# Minibinder variants against a bacteriocin resistance YdeI/OmpD-like protein

The target is a bacteriocin resistance YdeI/OmpD-like protein from Actinomycetes.

Target sequence: MMIFADTASWRDWLAEHHDSATEIWVVLAKTGAPGLTYEHALQEALCYGWIDGLTRRRDSSTYIQRYTPRRPKSPWSPRNLARAELLRQQGRMHPAGQLALDRAAVPA

Starting binder: MSELAEKVLEAALEALNDEGYMTPSVKKLFKQLIEERPDEAVIVLQELVDKIPDDGQPMAKKVLKKYLKKAKERAAQ

Here is the predicted structure of the unmutated complex.
Amino acid sequence: MMIFADTASWRDWLAEHHDSATEIWVVLAKTGAPGLTYEHALQEALCYGWIDGLTRRRDSSTYIQRYTPRRPKSPWSPRNLARAELLRQQGRMHPAGQLALDRAAVPA
Amino acid sequence: MSELAEKVLEAALEALNDEGYMTPSVKKLFKQLIEERPDEAVIVLQELVDKIPDDGQPMAKKVLKKYLKKAKERAAQ
């Protein structure tokens, strides 16, 4: 379980570890609480080809969420396809994220 | 619990670990469990809803609550 001070710290971890780590449990702020938010954490994960997973309770202002590399055959939700496309248009996608997105466009 | 209920729980947990995206095939398993074993469907779906914090994975929680409501209605018949 790791606490990141902000979105940039989370992004830095992904940049360094996205191709070698197999999972991380990230502390996220509940709605209205200070800290790294679900949406910001998910956007950065998608930029590096990672996905959100299981959540667990932590305390009154936070919870934890599992993040892993996206498996090659992982189905993409329509919402995450839209997020990834927006991130690509914004120039935010890392090559690892773009590779995962390109795989989603290839028919099975 | 029945083998069907265990299969449904396993499939739902895998989906929660994979964006929380309840695919059409996972939803079909929810429907089958509700039809065949509604009391077990209530137990399984309630457990899944309870695993998700109020603010985490809101779309997954919404889908699970929808099927939980259906399971409770079926079990009351």
């Amino acid at each position: 379980m790791m606490i990141f001070a902000d979105t940039a710290s989370w992004r830095d971890w992904l940049a360094e570890h996205h191709d070698s780590a197999t999972e991380i449990w990230v502390v996220l702020a509940k709605t209205g609480a200070p800290g790294l938010t679900y949406e910001h954490a998910l956007q950065e994960a998608l930029c590096y080809g990672w996905i959100d997973g299981l959540t667990r309770r932590r305390d009154s202002s936070t919870y934890i969420q599992r993040y892993t590399p996206r498996r090659p055959k992982s189905p993409w939700s329509p919402r995450n396809l839209a997020r990834a496309e927006l991130l690509r248009q914004q120039g935010r996608m890392h090559p690892a994220g773009q590779l995962a997105l390109d795989r989603a466009a290839v028919p099975a | 619990m029945s083998e069907l209920a265990e299969k449904v729980l396993e499939a739902a947990l895998e989906a929660l670990n994979d964006e929380g995206y309840m695919t059409p095939s996972v939803k079909k398993l929810f429907k089958q469990l509700i039809e065949e074993r509604p009391d077990e469907a209530v137990i399984v779906l309630q457990e899944l809803v309870d695993k998700i914090p109020d603010d985490g994975q809101p779309m997954a929680k919404k889908v699970l609550k929808k099927y939980l409501k259906k399971a409770k209605e079926r079990a009351a018949q």

Every structure and change in binding described here is a computer prediction, not an experimental observation.

## Glutamate 19 to glycine

The binder's loop residue Glu19 forms a salt bridge with target Arg70 and hydrogen bonds with Ser77, Asn80 and the backbone of Asp52. How would glycine change the interaction?

It would strengthen it, the model predicts, so Gly19 is carried forward. Only the backbone bond to Asp52 remains here, while binder Lys51 and Gln57 gain hydrogen bonds to target Thr55 and Asp52, respectively. A small, flexible residue may let the loop settle more comfortably.

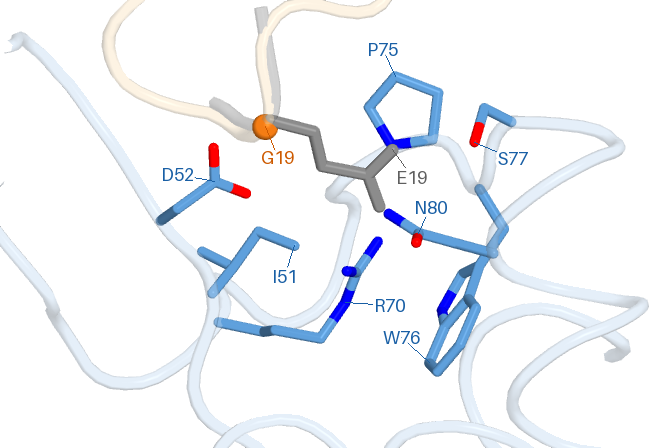
Glutamate 19 (gray) to glycine (orange), with target residues including Asp52, Arg70, Ser77 and Asn80 in blue. Dashes in these pictures mark polar contacts in a single prediction; the text goes by what most predictions agree on, which may be fewer bonds.

## Tyrosine 21 to alanine

In the same binder loop, Tyr21 lies against the target's Pro75, Trp76, Ser77 and Pro78. Is binding impaired by alanine?

Yes, predicted binding falls far below that of the best design so far. The variant cannot be placed reliably, probably because a methyl group cannot cover this target loop as a ring does.

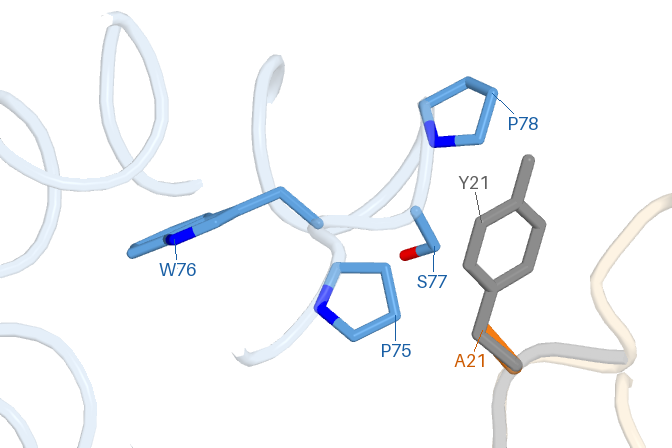
Tyrosine 21 to alanine, overlaid on the earlier pose beside target Pro75 through Pro78.

## Asparagine 17 to glutamate and tyrosine 21 to asparagine

Asn17, in the binder's first helix, hydrogen bonds to target Arg66 and the Leu54 backbone, while Tyr21 covers target Pro75 through Pro78. Would dropping this double replacement mean missing a better binder?

No, drop it; predicted binding declines steeply. No trustworthy complex emerges, and this variant cannot separate the two effects.

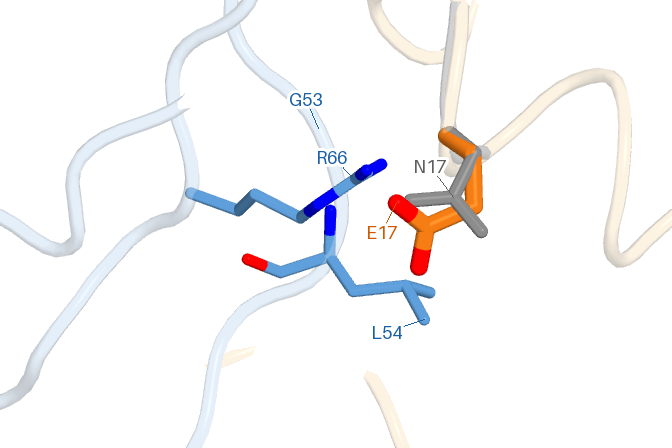
Asparagine 17 to glutamate, overlaid on the earlier pose near target Gly53, Leu54 and Arg66.

## Methionine 59 to glutamate

Met59, in the binder's fourth helix, rests against target Arg79. Is glutamate good or bad for binding?

Good, by prediction, and Glu59 joins Gly19 in the best design so far. It keeps that contact and forms salt bridges with target Arg79 and Arg83. A negative charge likely suits this positive patch of helix.

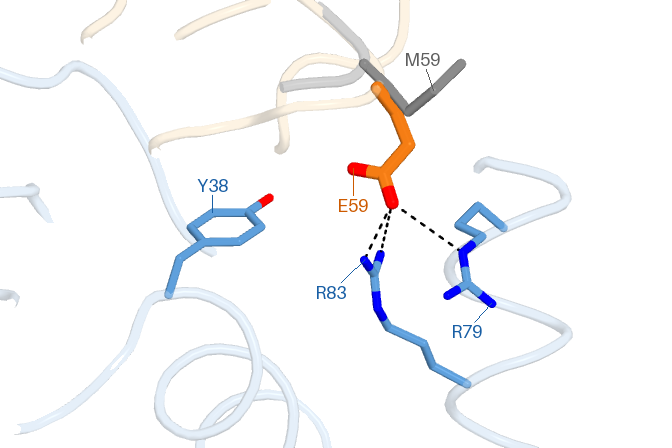
Methionine 59 to glutamate, with target Tyr38, Arg79 and Arg83.

## Glycine 56 to tryptophan

The binder's loop residue Gly56 only grazes target Tyr38 and Tyr63. Should we prioritize tryptophan here when choosing binders to make?

No; computed binding falls sharply. Tryptophan contacts target Tyr38, Thr55 and Tyr63 and hydrogen bonds to Gln65, but binder Gln57 loses its contact with Tyr38. Despite the added contacts, the bulk may distort a loop that relies on glycine.

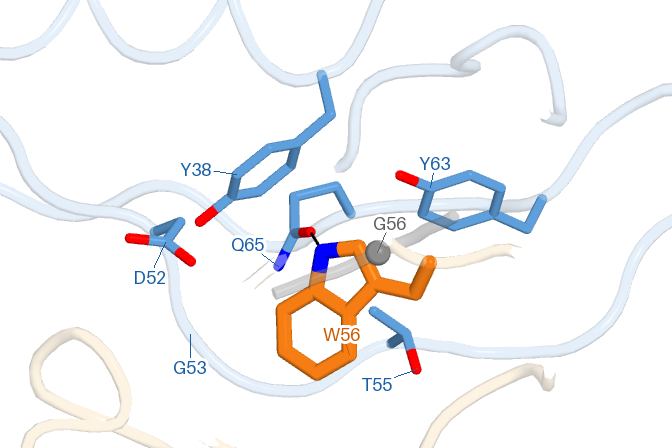
Glycine 56 to tryptophan, with target Tyr38, Thr55, Tyr63 and Gln65.

## Leucine 16 to isoleucine and tyrosine 21 to arginine

Binder Leu16 brushes target Asp52 through Leu54, and Tyr21 lies along target Pro75 through Pro78. How would replacing both change the interaction?

It is expected to weaken it greatly, and the binder's placement becomes uncertain. Losing the ring is a plausible cause, given the alanine variant, but neither replacement is tested alone.

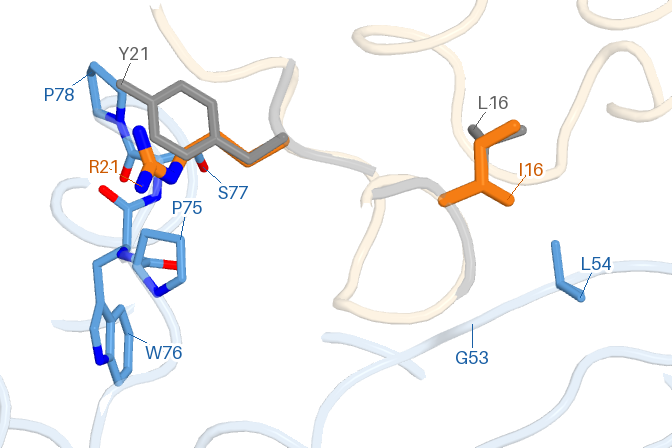
Leucine 16 to isoleucine and tyrosine 21 to arginine, overlaid on the earlier pose near target Leu54 and Pro75 through Pro78.

## Aspartate 18 to tyrosine

The binder's loop residue Asp18 makes a salt bridge with target Arg71 and a hydrogen bond with Ser74. Does tyrosine impair binding?

Yes, severely, in the model. The ring leans on Arg71 but makes neither polar interaction, and binder Asn17 and Lys51 lose hydrogen bonds to the target strand. Packing seems a poor substitute for the charge pair.

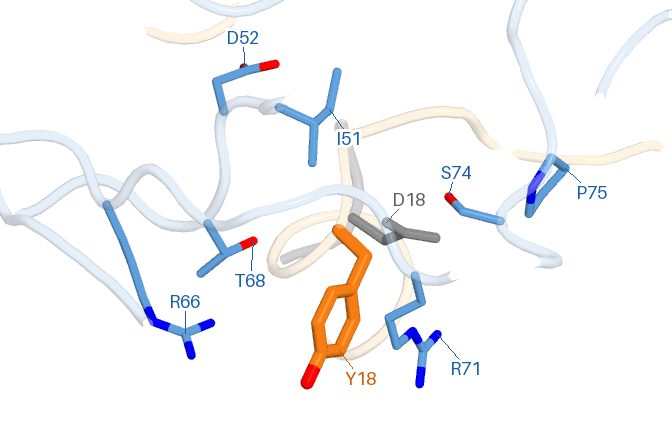
Aspartate 18 to tyrosine, with target residues including Arg71 and Ser74.

## Glycine 19 to arginine

Binder Gly19 bonds backbone to backbone with target Asp52. Would we miss a better binder by skipping arginine here?

No; binding is predicted to be far weaker. There is no dependable structure to inspect, but a long, positive side chain may fit badly so close to the target backbone and its basic residues.

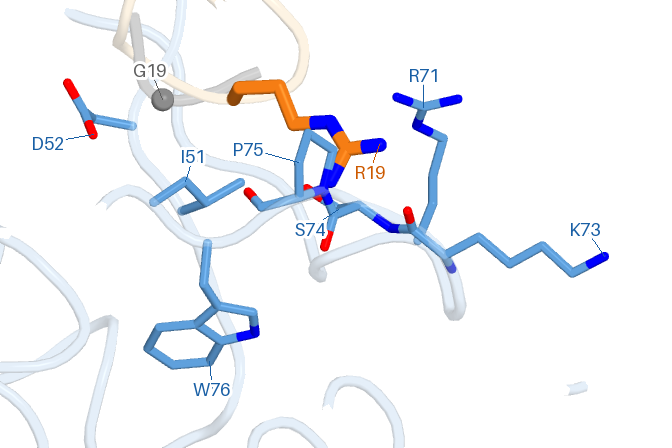
Glycine 19 to arginine, overlaid on the earlier pose near target Asp52, Arg71, Lys73 and Trp76.

## Tyrosine 21 to leucine

Binder Tyr21 spans target Pro75 through Pro78. Good or bad for binding: leucine in its place?

Very bad, the prediction says. Leucine reaches only Pro75 and Ser77, binder Thr23 leaves target Pro75, and binder Asp18 loses its salt bridge. Hydrophobicity alone appears insufficient, and the flat ring may also steady its neighbors.

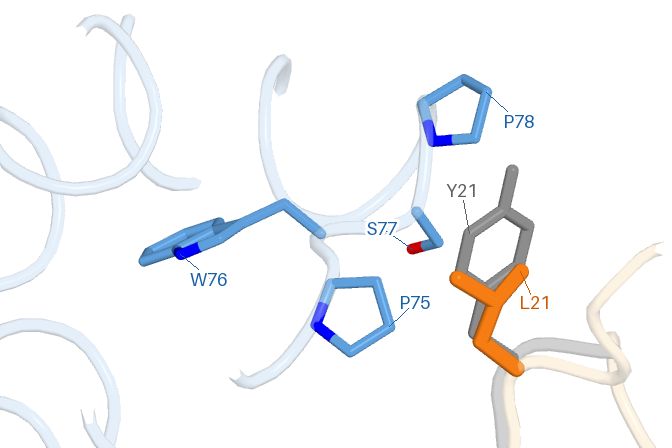
Tyrosine 21 to leucine, with target Pro75 through Pro78.

## Proline 53 to asparagine

The binder's loop residue Pro53 sits against target Thr55 and Tyr63. Does asparagine deserve priority?

Not particularly; predicted binding is about the same, so proline stays. Asparagine keeps both contacts, and the backbones of binder residues 53 and 56 gain hydrogen bonds to Thr55 and Tyr63, respectively. These may simply offset the loss of proline's rigidity.

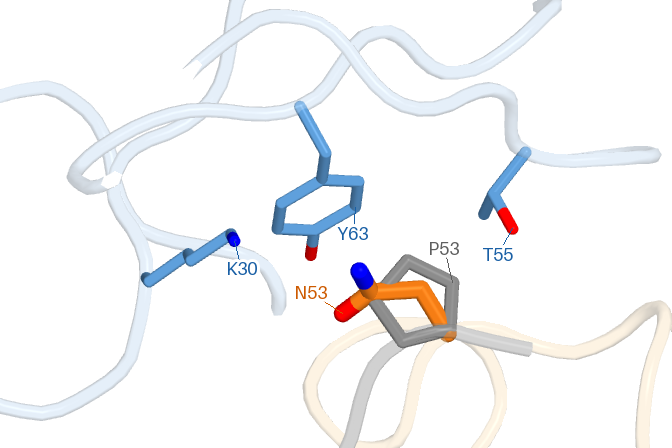
Proline 53 to asparagine, with target Lys30, Thr55 and Tyr63.

## Glutamine 57 to leucine

The binder's loop residue Gln57 touches target Tyr38 and hydrogen bonds to Asp52 and the Gly53 backbone. What would leucine do to the interaction?

It would weaken it, according to the model. Leucine only skims these residues, and binder Asn17 loses its bond to target Leu54. The site probably needs the hydrogen bonds that an amide offers.

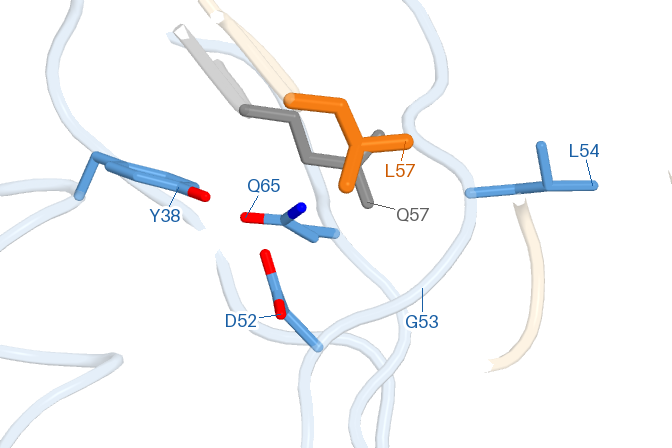
Glutamine 57 to leucine, with target Tyr38, Asp52, Gly53 and Gln65.

## Lysine 51 to threonine

Lys51, in the binder's third helix, hydrogen bonds through its backbone to target Thr55. Is binding impaired by threonine?

No, it is roughly preserved in the prediction, and lysine stays. Threonine hardly reaches Thr55, which suggests that this bond contributes little.

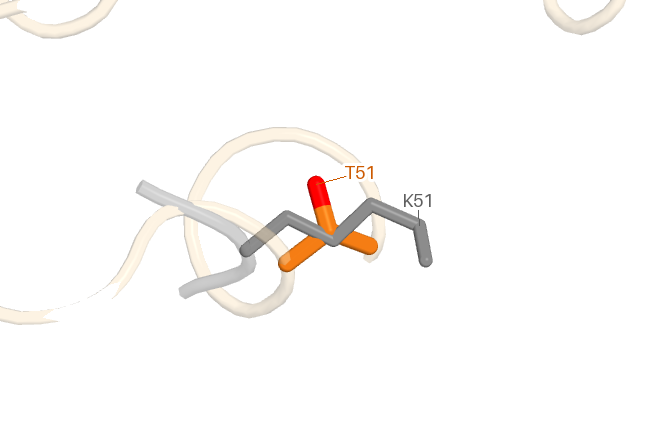
Lysine 51 to threonine, with no target residue near enough to draw.

## Lysine 51 to methionine

Binder Lys51 meets target Thr55 only through its backbone. Would leaving out methionine cost us a better binder?

No, it is expected to bind about equally well and is not carried forward. The backbone bond persists, and the side chain again seems to matter little.

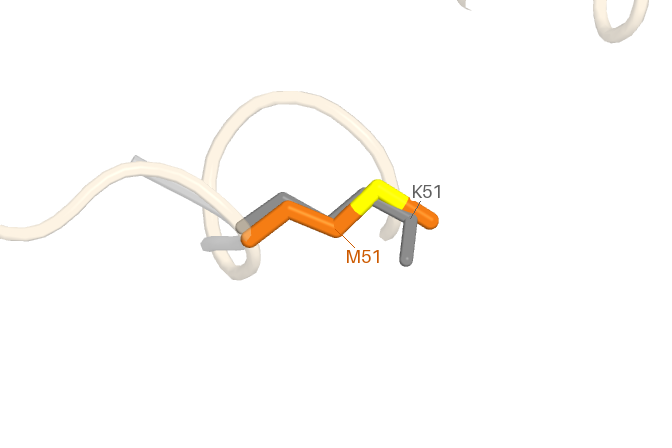
Lysine 51 to methionine, with no target residue close enough to show.

## Aspartate 50 to threonine

Asp50, also in the binder's third helix, makes only glancing contact with target Arg57. Is threonine good or bad for binding?

Neither, by prediction, so aspartate stays. Thr50 gains a backbone hydrogen bond to Arg57 while binder Lys51 loses its bond to target Thr55, perhaps an even trade.

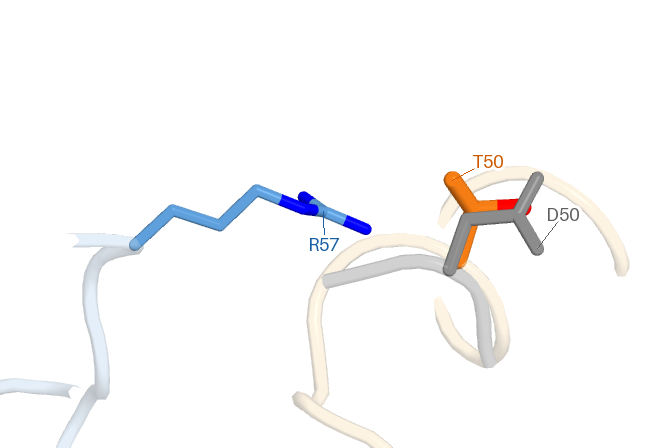
Aspartate 50 to threonine, with target Arg57.

## Aspartate 18 to arginine

Binder Asp18 pairs with target Arg71 and hydrogen bonds to Ser74. Should we prioritize arginine here?

No; modelled binding drops steeply. Both interactions disappear, and Arg18 presses a positive charge against Arg71. Together with the tyrosine variant, this points to a need for the acid.

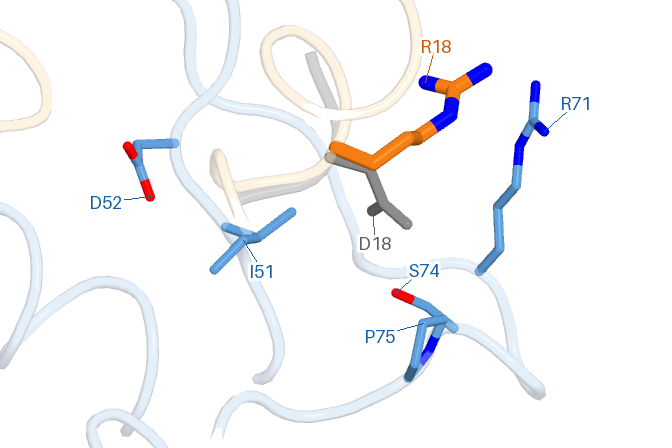
Aspartate 18 to arginine, with target residues including Arg71 and Ser74.

## Tyrosine 21 to glycine

Binder Tyr21 rests on target Pro75 through Pro78. How would glycine alter the interaction?

It would greatly weaken predicted binding, leaving no reliable arrangement of the two proteins. With no side chain, position 21 presumably has nothing to lay against that loop.

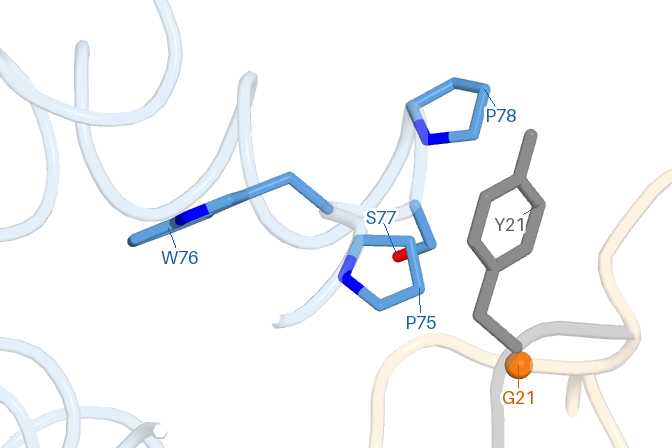
Tyrosine 21 to glycine, overlaid on the earlier pose beside target Pro75 through Pro78.

## Tyrosine 21 to asparagine

Now asparagine alone replaces the binder ring that covers target Pro75 through Pro78. Is binding impaired?

Yes, in the model, though less severely than with the other replacements here. Asparagine touches Ser77 and hydrogen bonds to the Pro75 backbone, while binder Thr23 loses contact with Pro75. The new bond may partly compensate for the ring.

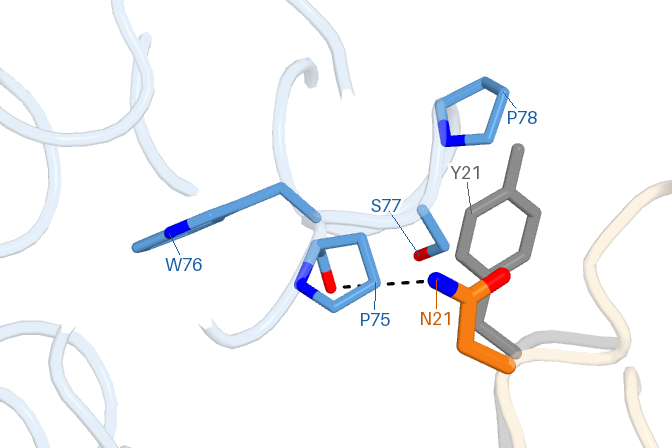
Tyrosine 21 to asparagine, with target Pro75 through Pro78.

## Asparagine 17 to aspartate and aspartate 55 to glycine

Binder Asn17 hydrogen bonds to target Arg66 and the Leu54 backbone. The binder's loop residue Asp55 touches target Lys30 and bonds to Thr31. Would dropping this pair of replacements mean missing a better binder?

Yes, keep it; predicted binding improves, and both are carried forward. Asp17 retains the Leu54 contacts and forms a salt bridge with Arg66. Gly55 bonds to Thr31 through its backbone, and binder Asp54 gains a bond to Thr31 too. The charge pair, the more flexible loop or both could be responsible, since neither replacement is tested alone.

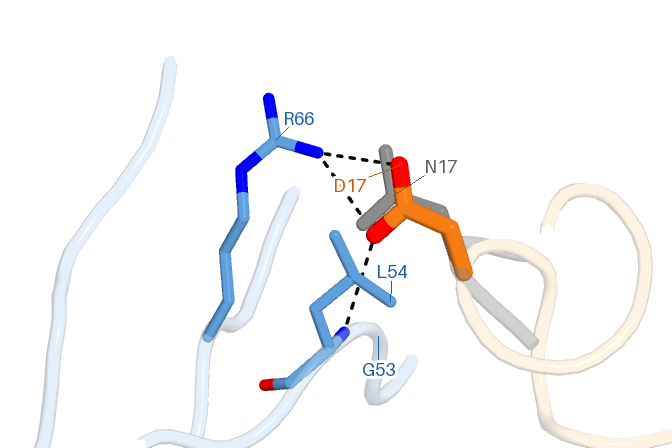
Asparagine 17 to aspartate, with target Gly53, Leu54 and Arg66.

## What this target wants from a binder

The best design overall carries Asp17, Gly19, Gly55 and Glu59. It is predicted to bind far better than the start, with a confidently modelled interface.

Final binder: MSELAEKVLEAALEALDDGGYMTPSVKKLFKQLIEERPDEAVIVLQELVDKIPDGGQPEAKKVLKKYLKKAKERAAQ

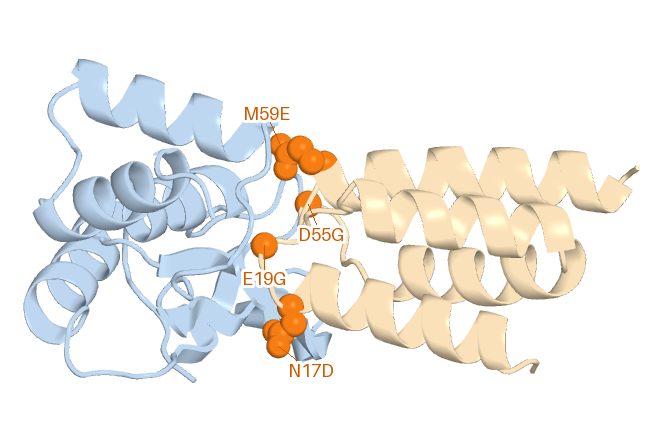
The final complex, with the target pale blue, the binder pale orange and side chains that differ from the start as orange spheres.

The predictions favor acidic binder residues facing the target's arginines: Asp18 at Arg71, Glu59 at Arg79 and Arg83, and, less certainly, Asp17 at Arg66. They also favor a tyrosine at binder position 21 to cover target Pro75 through Pro78, and a glutamine at 57 to hydrogen bond with target Asp52 and Gly53. Glycine is preferred at binder positions 19 and 56 and is compatible with 55, while 50, 51 and 53 tolerate the replacements tried.

They disfavor removing the ring at 21, the acid at 18 or the amide at 57, and adding bulk at 19 or 56, even when the larger side chain makes more contacts.